Scientist: The target is a transcriptional repressor from Actinomycetota.

Target sequence: MTASGRRPTRQQAAVVAYLGETGDFVSAQELHARMRAAGNSIGLATVYRSLAALATEGALDVLRTDDGEAVYRQCSTDHHHHLVCRTCGRTVEVAGPTVETWAERVAGEHGFRDVRHTVEIVGTCATC

Starting binder: SKKEIKRIIYQLKEIVIEIESELLDLAEENADGEDAEEIIELIERIFNRIVRALYRLIEEIDAQ

Here is the predicted structure of the unmutated complex.
């Protein structure tokens, strides 16, 4: 079978595996560079297509940096929140287990299950 | 501003990669075996140079 029969499934699995190892948001180009440094010969467009497909399916968290670059992270069962500078767009992932506990309790009280949430905290960073 | 120019360049990069992706899909769907692999390699080589040039432009803007 030709390369076209392998691209959607095996390459997506490889992209997910590398993305899961870091836990950080990464661009397609950065992920591609890491995969090539590890010996994978995947092309940049294939990495991008895999990320885009996974994001469309809802399997990834996607953000845009202040400069407009898309960055991706594998969705996890851990909830996450973002601290965002309104001036320069610097974004920091923060943990908020108290908020997560409250959200789960409120959702349960109303009969919801498999809930998820995000909290975005907007402010001004130290360099701005 | 530099920030706005960089945003446009990142948008352009994404468009370029999307075009490459569509060309790769067409090559895979419409070419047989060895011909498809040759066309795919050519597409990847050309578009890799374009994307690198866009990142160099971003680096030049950051250096100023």
């Amino acid at each position: 079978m030709t390369a076209s029969g392998r691209r959607p499934t095996r390459q997506q699995a490889a992209v997910v595996a590398y993305l899961g190892e870091t836990g950080d948001f990464v661009s397609a180009q950065e992920l591609h560079a890491r995969m090539r440094a590890a010996g994978n010969s995947i092309g940049l467009a294939t990495v991008y297509r895999s990320l885009a497909a996974l994001a469309t399916e809802g399997a990834l968290d996607v953000l845009r940096t202040d400069d407009g670059e898309a960055v991706y992270r594998q969705c996890s069962t851990d909830h996450h929140h973002h601290l965002v500078c309104r001036t320069c767009g610097r974004t920091v992932e923060v943990a908020g287990p108290t908020v997560e506990t409250w959200a789960e309790r409120v959702a349960g009280e109303h009969g919801f299950r498999d809930v998820r949430h995000t909290v975005e905290i907007v402010g001004t960073c130290a360099t701005c | 501003s530099k920030k706005e120019i960089k945003r446009i360049i990142y948008q352009l990069k994404e468009i370029v990669i999307e075009i490459e992706s569509e060309l790769l899909d067409l090559a895979e769907e419409n070419a047989d075996g060895e011909d498809a692999e040759e066309i795919i390699e050519l597409i990847e080589r050309i578009f890799n140079r374009i994307v690198r040039a866009l990142y160099r432009l971003i680096e030049e803007i950051d250096a100023q």

All structures and effects here are computed, and none has been confirmed by experiment.

Binder K3 rests against target D66, E18 has no steady contact, and E28 forms a salt bridge with target R7. If we make K3M+E18D+E28R, do we lose affinity?

Colleague: No, predicted affinity is kept, and the baseline stays. M3 still rests on target D66, while R28 sits near the like-charged target R49. The original salt bridge seems dispensable.

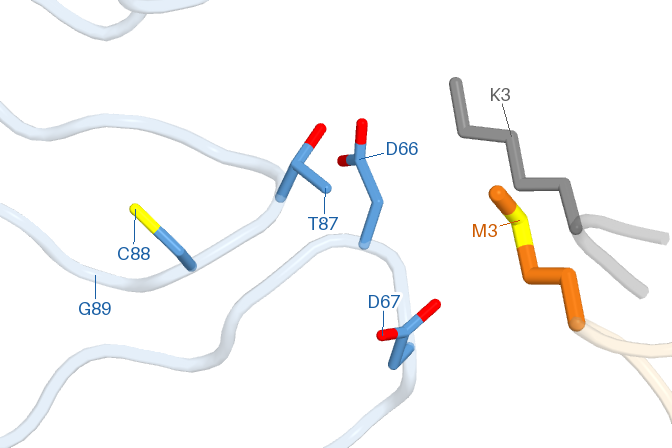
K3M near target D66 and D67, with the old side chain gray, the new one orange and target residues blue. These views use one predicted model apiece and draw its polar contacts as dashes; the text follows the consensus of the predictions, so the two can differ.

Scientist: Binder Y10 lies on the target's D67, G68 and E69 loop, and I17 on target A45 and Y48. Is Y10W+I17L stronger, weaker or unchanged?

Colleague: Weaker, by prediction, with no reliable placement on the target. The larger ring or the differently branched leucine may fit poorly.

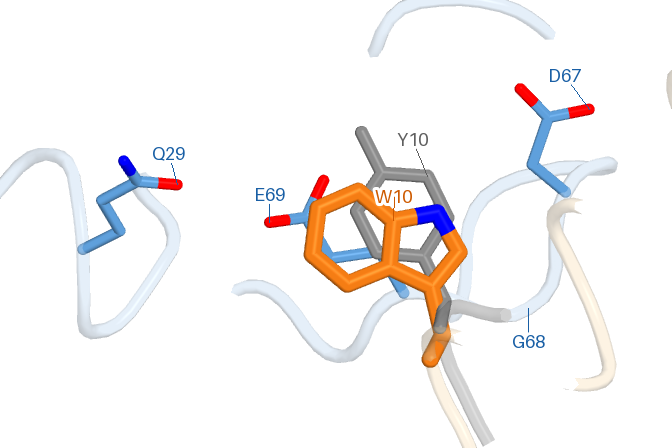
Y10W with target Q29, D67, G68 and E69.

Scientist: Binder E20 grazes target A45, and E28 pairs with target R7. Does E20H+E28D make a better binder?

Colleague: No, it is predicted to be worse, and its position becomes uncertain. Removing one acid and shortening another may suit the nearby target arginines poorly.

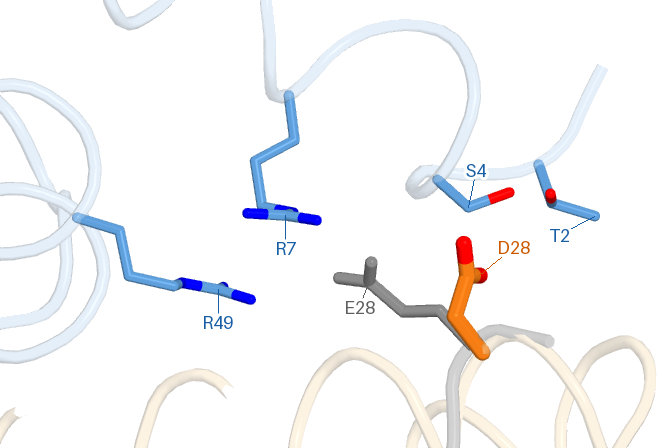
E28D laid onto the earlier pose, near target R7 and R49.

Scientist: Binder R7 hydrogen-bonds to the target's D66 backbone and leans on D67. Binder L24 touches target R49, and D25 pairs with target R7. Does R7H+L24Y+D25F cost affinity?

Colleague: Yes, predicted affinity falls, and no convincing complex emerges. Rings may be awkward replacements here, though no single substitution can be blamed.

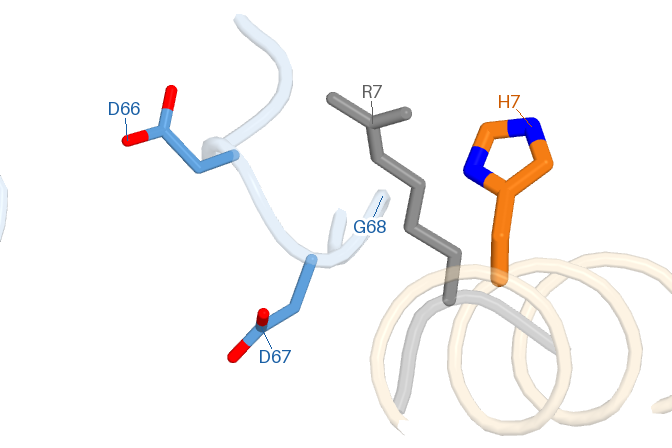
Binder R7H beside target D66, D67 and G68.

Scientist: Binder K13 has no steady partner, I17 touches target A45 and Y48, and S21 brushes target R49. Where does K13I+I17V+S21T fall: stronger, weaker or unchanged?

Colleague: Stronger in the prediction, so it becomes the baseline. I13 meets target Y48, V17 sits against Y48 and R49, and T21 still only brushes R49. Binder E14 also reaches target Y48, and E59 hydrogen-bonds to target Q29. Better nonpolar cover for the tyrosine ring probably helps, but the three share the credit.

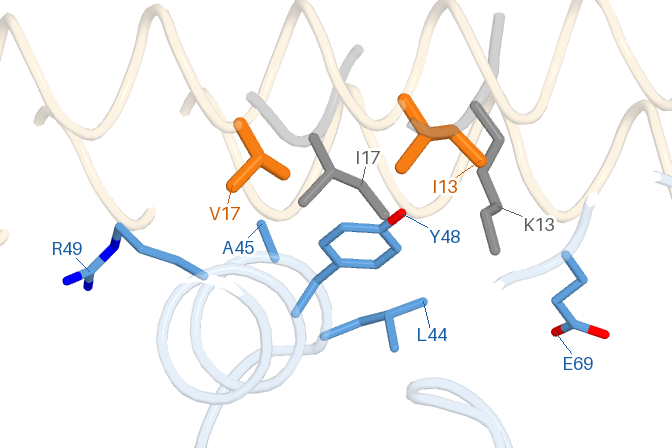
I17V and K13I with target A45, Y48 and R49.

Scientist: Binder L24 touches target R49. Binder N48 rests on target G43 and hydrogen-bonds to the backbone of A45 and T46. Is L24D+N48L an improvement?

Colleague: No, modelled binding worsens and the binder shifts. D24 only skims target A45 and R49, while L48 lies on target L44. Leucine's side chain cannot make the amide's hydrogen bonds, a plausible cause.

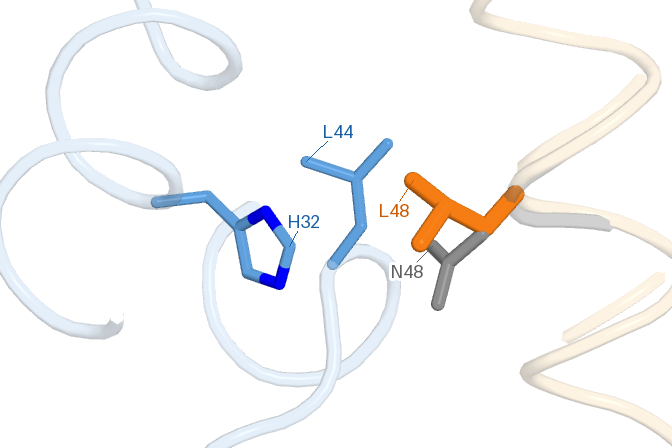
N48L with target H32 and L44, the old binder laid onto the new pose.

Scientist: Binder R7 lies on target D67 and hydrogen-bonds to that loop's backbone, while G33 has no steady contact. Do we lose affinity with R7M+G33R?

Colleague: No, computed affinity holds, and the baseline stays. M7 keeps the packing on target D67 without those bonds, and R33 finds no partner. A long, flexible side chain may be enough at position 7.

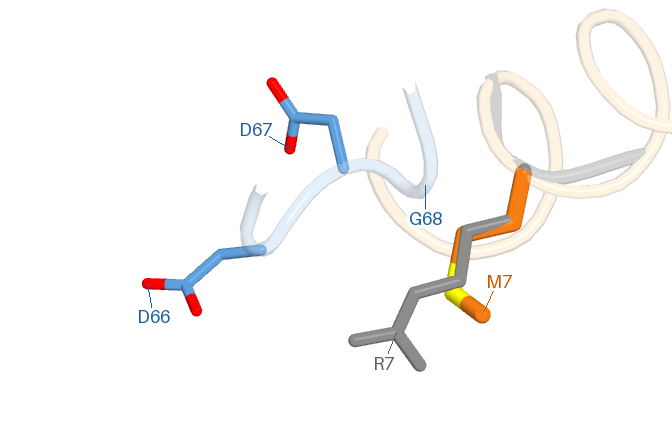
Binder R7M beside target D66, D67 and G68.

Scientist: Binder K3 touches target D66, while binder E20 and E44 each form a salt bridge with target R49. Sort K3R+E20W+E44D: stronger, weaker or no change?

Colleague: Predicted weaker. R3 gains a salt bridge to target D67, but W20 merely packs on target A45 and R49, and D44 loses steady contact. Binder N48 also loses part of its hold. Leaving target R49 without its acidic partners probably outweighs the gain.

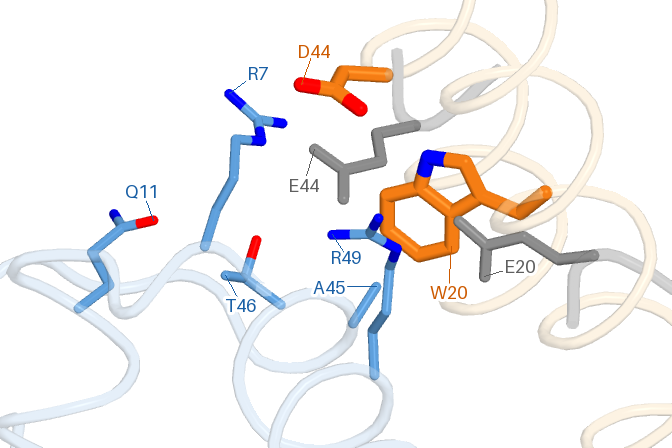
E20W and E44D with target A45, T46 and R49.

Scientist: Binder Y10 covers target D67 to E69 and hydrogen-bonds to E69, while N48 holds the target's A45 and T46 backbone. Does Y10W+N48H bind better?

Colleague: No, it is predicted to be far worse, with no dependable pose. Tryptophan lacks the hydroxyl, and histidine may not match the amide's geometry. Both W10 variants fare poorly, though neither isolates it.

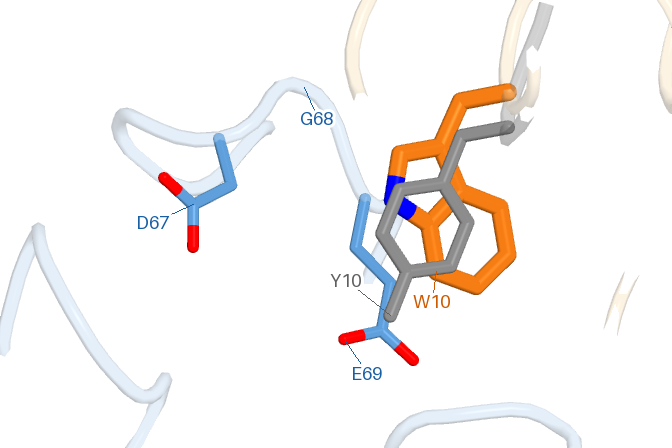
Y10W against target D67, G68 and E69.

Scientist: Binder E14 pairs with target R64 and both touches and hydrogen-bonds to target Y48. Binder E44 pairs with target R49. Does E14G+E44M lower affinity?

Colleague: Yes, predicted affinity drops sharply, and the binder has no settled position. Both acids are gone, and glycine may also loosen the helix.

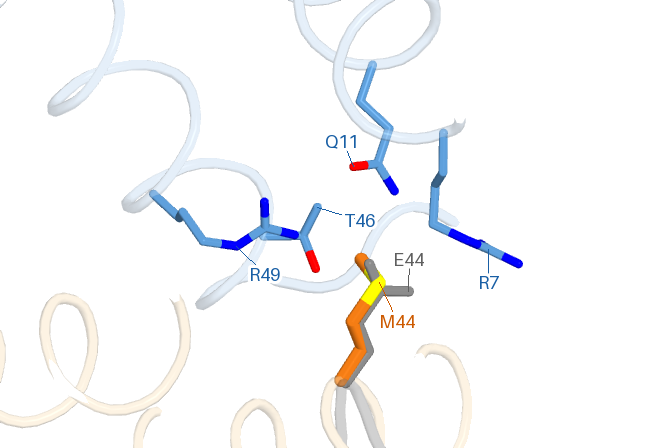
E44M laid onto the earlier pose, near target T46 and R49.

Scientist: Binder E41 has no steady contact, and Y55 lies against target Q29 and L44. Is E41N+Y55F stronger, weaker or the same?

Colleague: About the same by prediction, so it isn't kept. N41 stays free and F55 touches target Q29. Binder V51 gains contact with target Y48 as E14 stops packing there. The hydroxyl at 55 appears to add little.

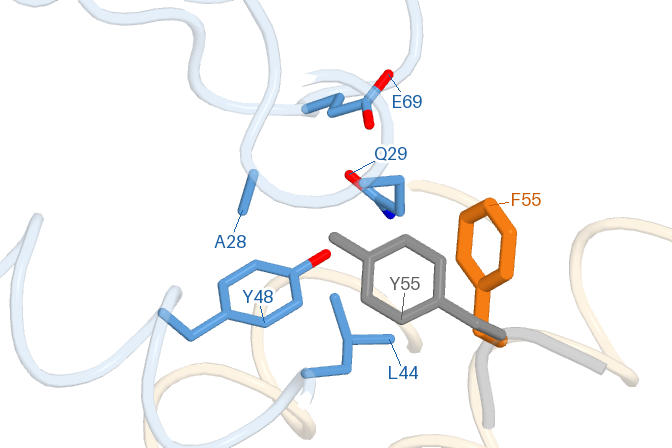
Y55F with target Q29, L44 and Y48.

Scientist: Binder E37 also lacks a steady partner. With Y55 still on target Q29 and L44, does E37D+Y55F make a better binder?

Colleague: No, its modelled binding is no different, and the baseline stays. D37 is free, F55 touches both target residues, and binder D25 pairs with target R6. Again the two rings seem interchangeable.

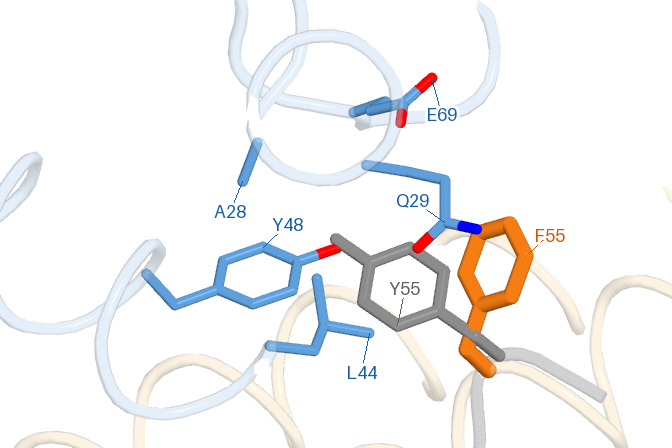
Y55F among target A28, Q29, L44 and Y48.

Scientist: Binder I9 makes no steady contact, and Y55 meets target Q29 and L44. If we make I9L+Y55Q, do we lose affinity?

Colleague: No, we gain a great deal of predicted affinity, and this is the new baseline. L9 stays off the target, and Q55 keeps both neighbours. Binder V51 reaches target Y48, but it does so with F55 too, so contacts don't explain the gain. A slimmer, polar side chain may fit better, although L9 could contribute.

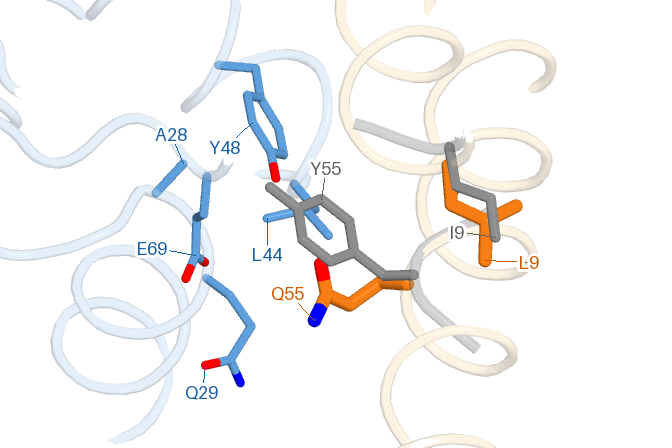
Y55Q and I9L, with target Q29, L44 and Y48.

Scientist: Binder K3 now touches target D67, E14 pairs with target R64, and N48 hydrogen-bonds to the target backbone from L44 to T46. Which bin for K3S+E14M+N48V: stronger, weaker or unchanged?

Colleague: Much weaker, as computed. S3 hydrogen-bonds to target D67 and M14 rests on target Y48, but V48 hardly reaches target L44 and A45. Losing the salt bridge and the backbone bonds is the likely cost.

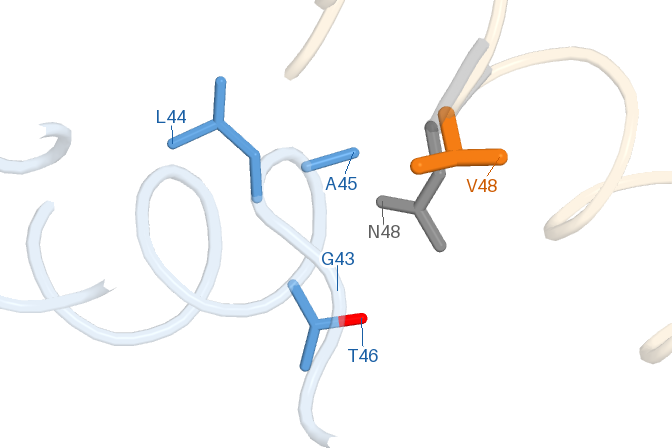
N48V beside target G43, L44, A45 and T46.

Scientist: Binder E28 grazes target R6, and E44 pairs with target R49. Does E28Q+E44H improve binding?

Colleague: No, the prediction is worse. Q28 has no steady contact, and H44 only brushes target T46 and R49. Since E28 is replaced without harm in the first round, I suspect the lost salt bridge at 44.

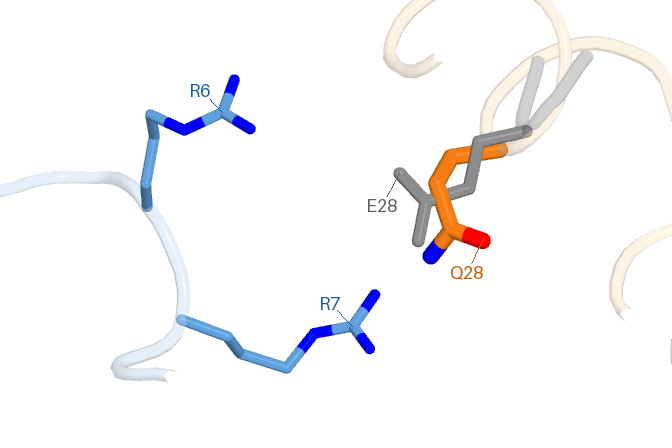
E28Q near target R6 and R7.

Scientist: Binder K6 forms a salt bridge with target D67, I13 touches target Y48, and Q55 meets target Q29 and L44. Does K6L+I13V+Q55N cost affinity?

Colleague: Yes, a large predicted loss. All three keep their neighbours, and N55 even hydrogen-bonds to target Q29. However, L6 cannot form the salt bridge, and binder Y10 loses its bond to target E69. A looser grip on that loop may be responsible, as may the shorter side chains.

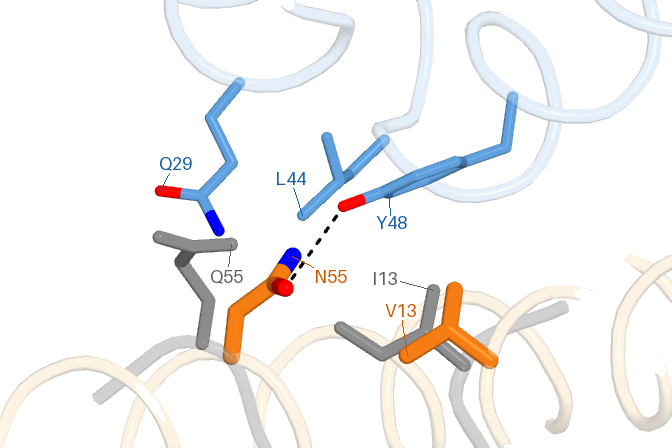
Q55N and I13V with target Q29, L44 and Y48.

Scientist: Binder F47 just brushes target A45, and E59 target Q29. Is F47V+E59H stronger, weaker or unchanged?

Colleague: Weaker, according to the prediction. V47 still brushes target A45, H59 has no steady contact, and binder N48 comes off target G43. These small changes explain little, though phenylalanine may help brace the binder's helices.

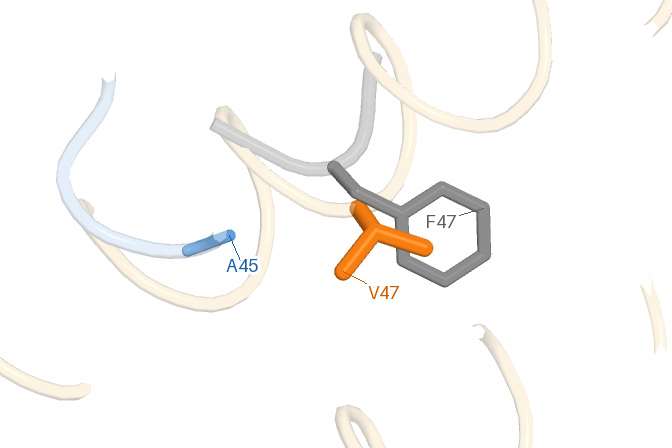
F47V beside target A45.

Scientist: Which design is best overall, and what does this target want?

Colleague: The best carries I9L+K13I+I17V+S21T+Y55Q. It is predicted to bind far better than the start, with a confidently modelled interface.

Final sequence: SKKEIKRILYQLIEIVVEIETELLDLAEENADGEDAEEIIELIERIFNRIVRALQRLIEEIDAQ

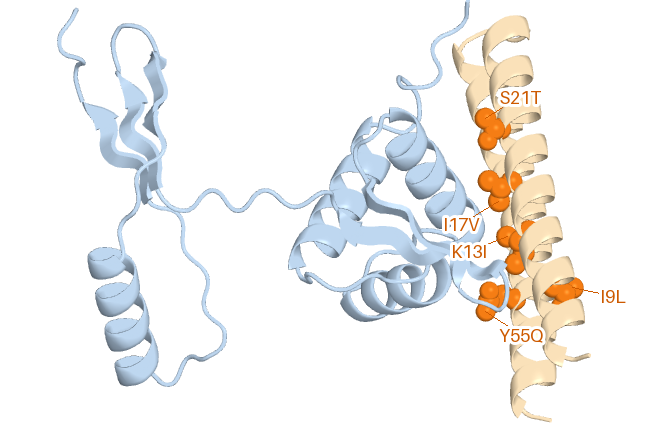
The final complex, target pale blue and binder pale orange, with side chains that differ from the start as orange spheres.

Colleague: The predictions favor compact nonpolar residues at binder 13, 17 and 51 around target Y48, and glutamine at 55 against target Q29 and L44. They favor glutamates at binder 14, facing target R64, and at 20 and 44, flanking target R49 along with binder L24. Binder N48 supplies an amide for the target's L44 to T46 backbone, while binder K6 and Y10 hold the acidic loop around target D67. Binder positions 3, 7 and 28 tolerate some change.

Most of this is inferred from combined substitutions, but the predictions argue against tryptophan at 10, replacing N48, removing or shortening those glutamates, and giving up the lysine at 6 for extra nonpolar contact.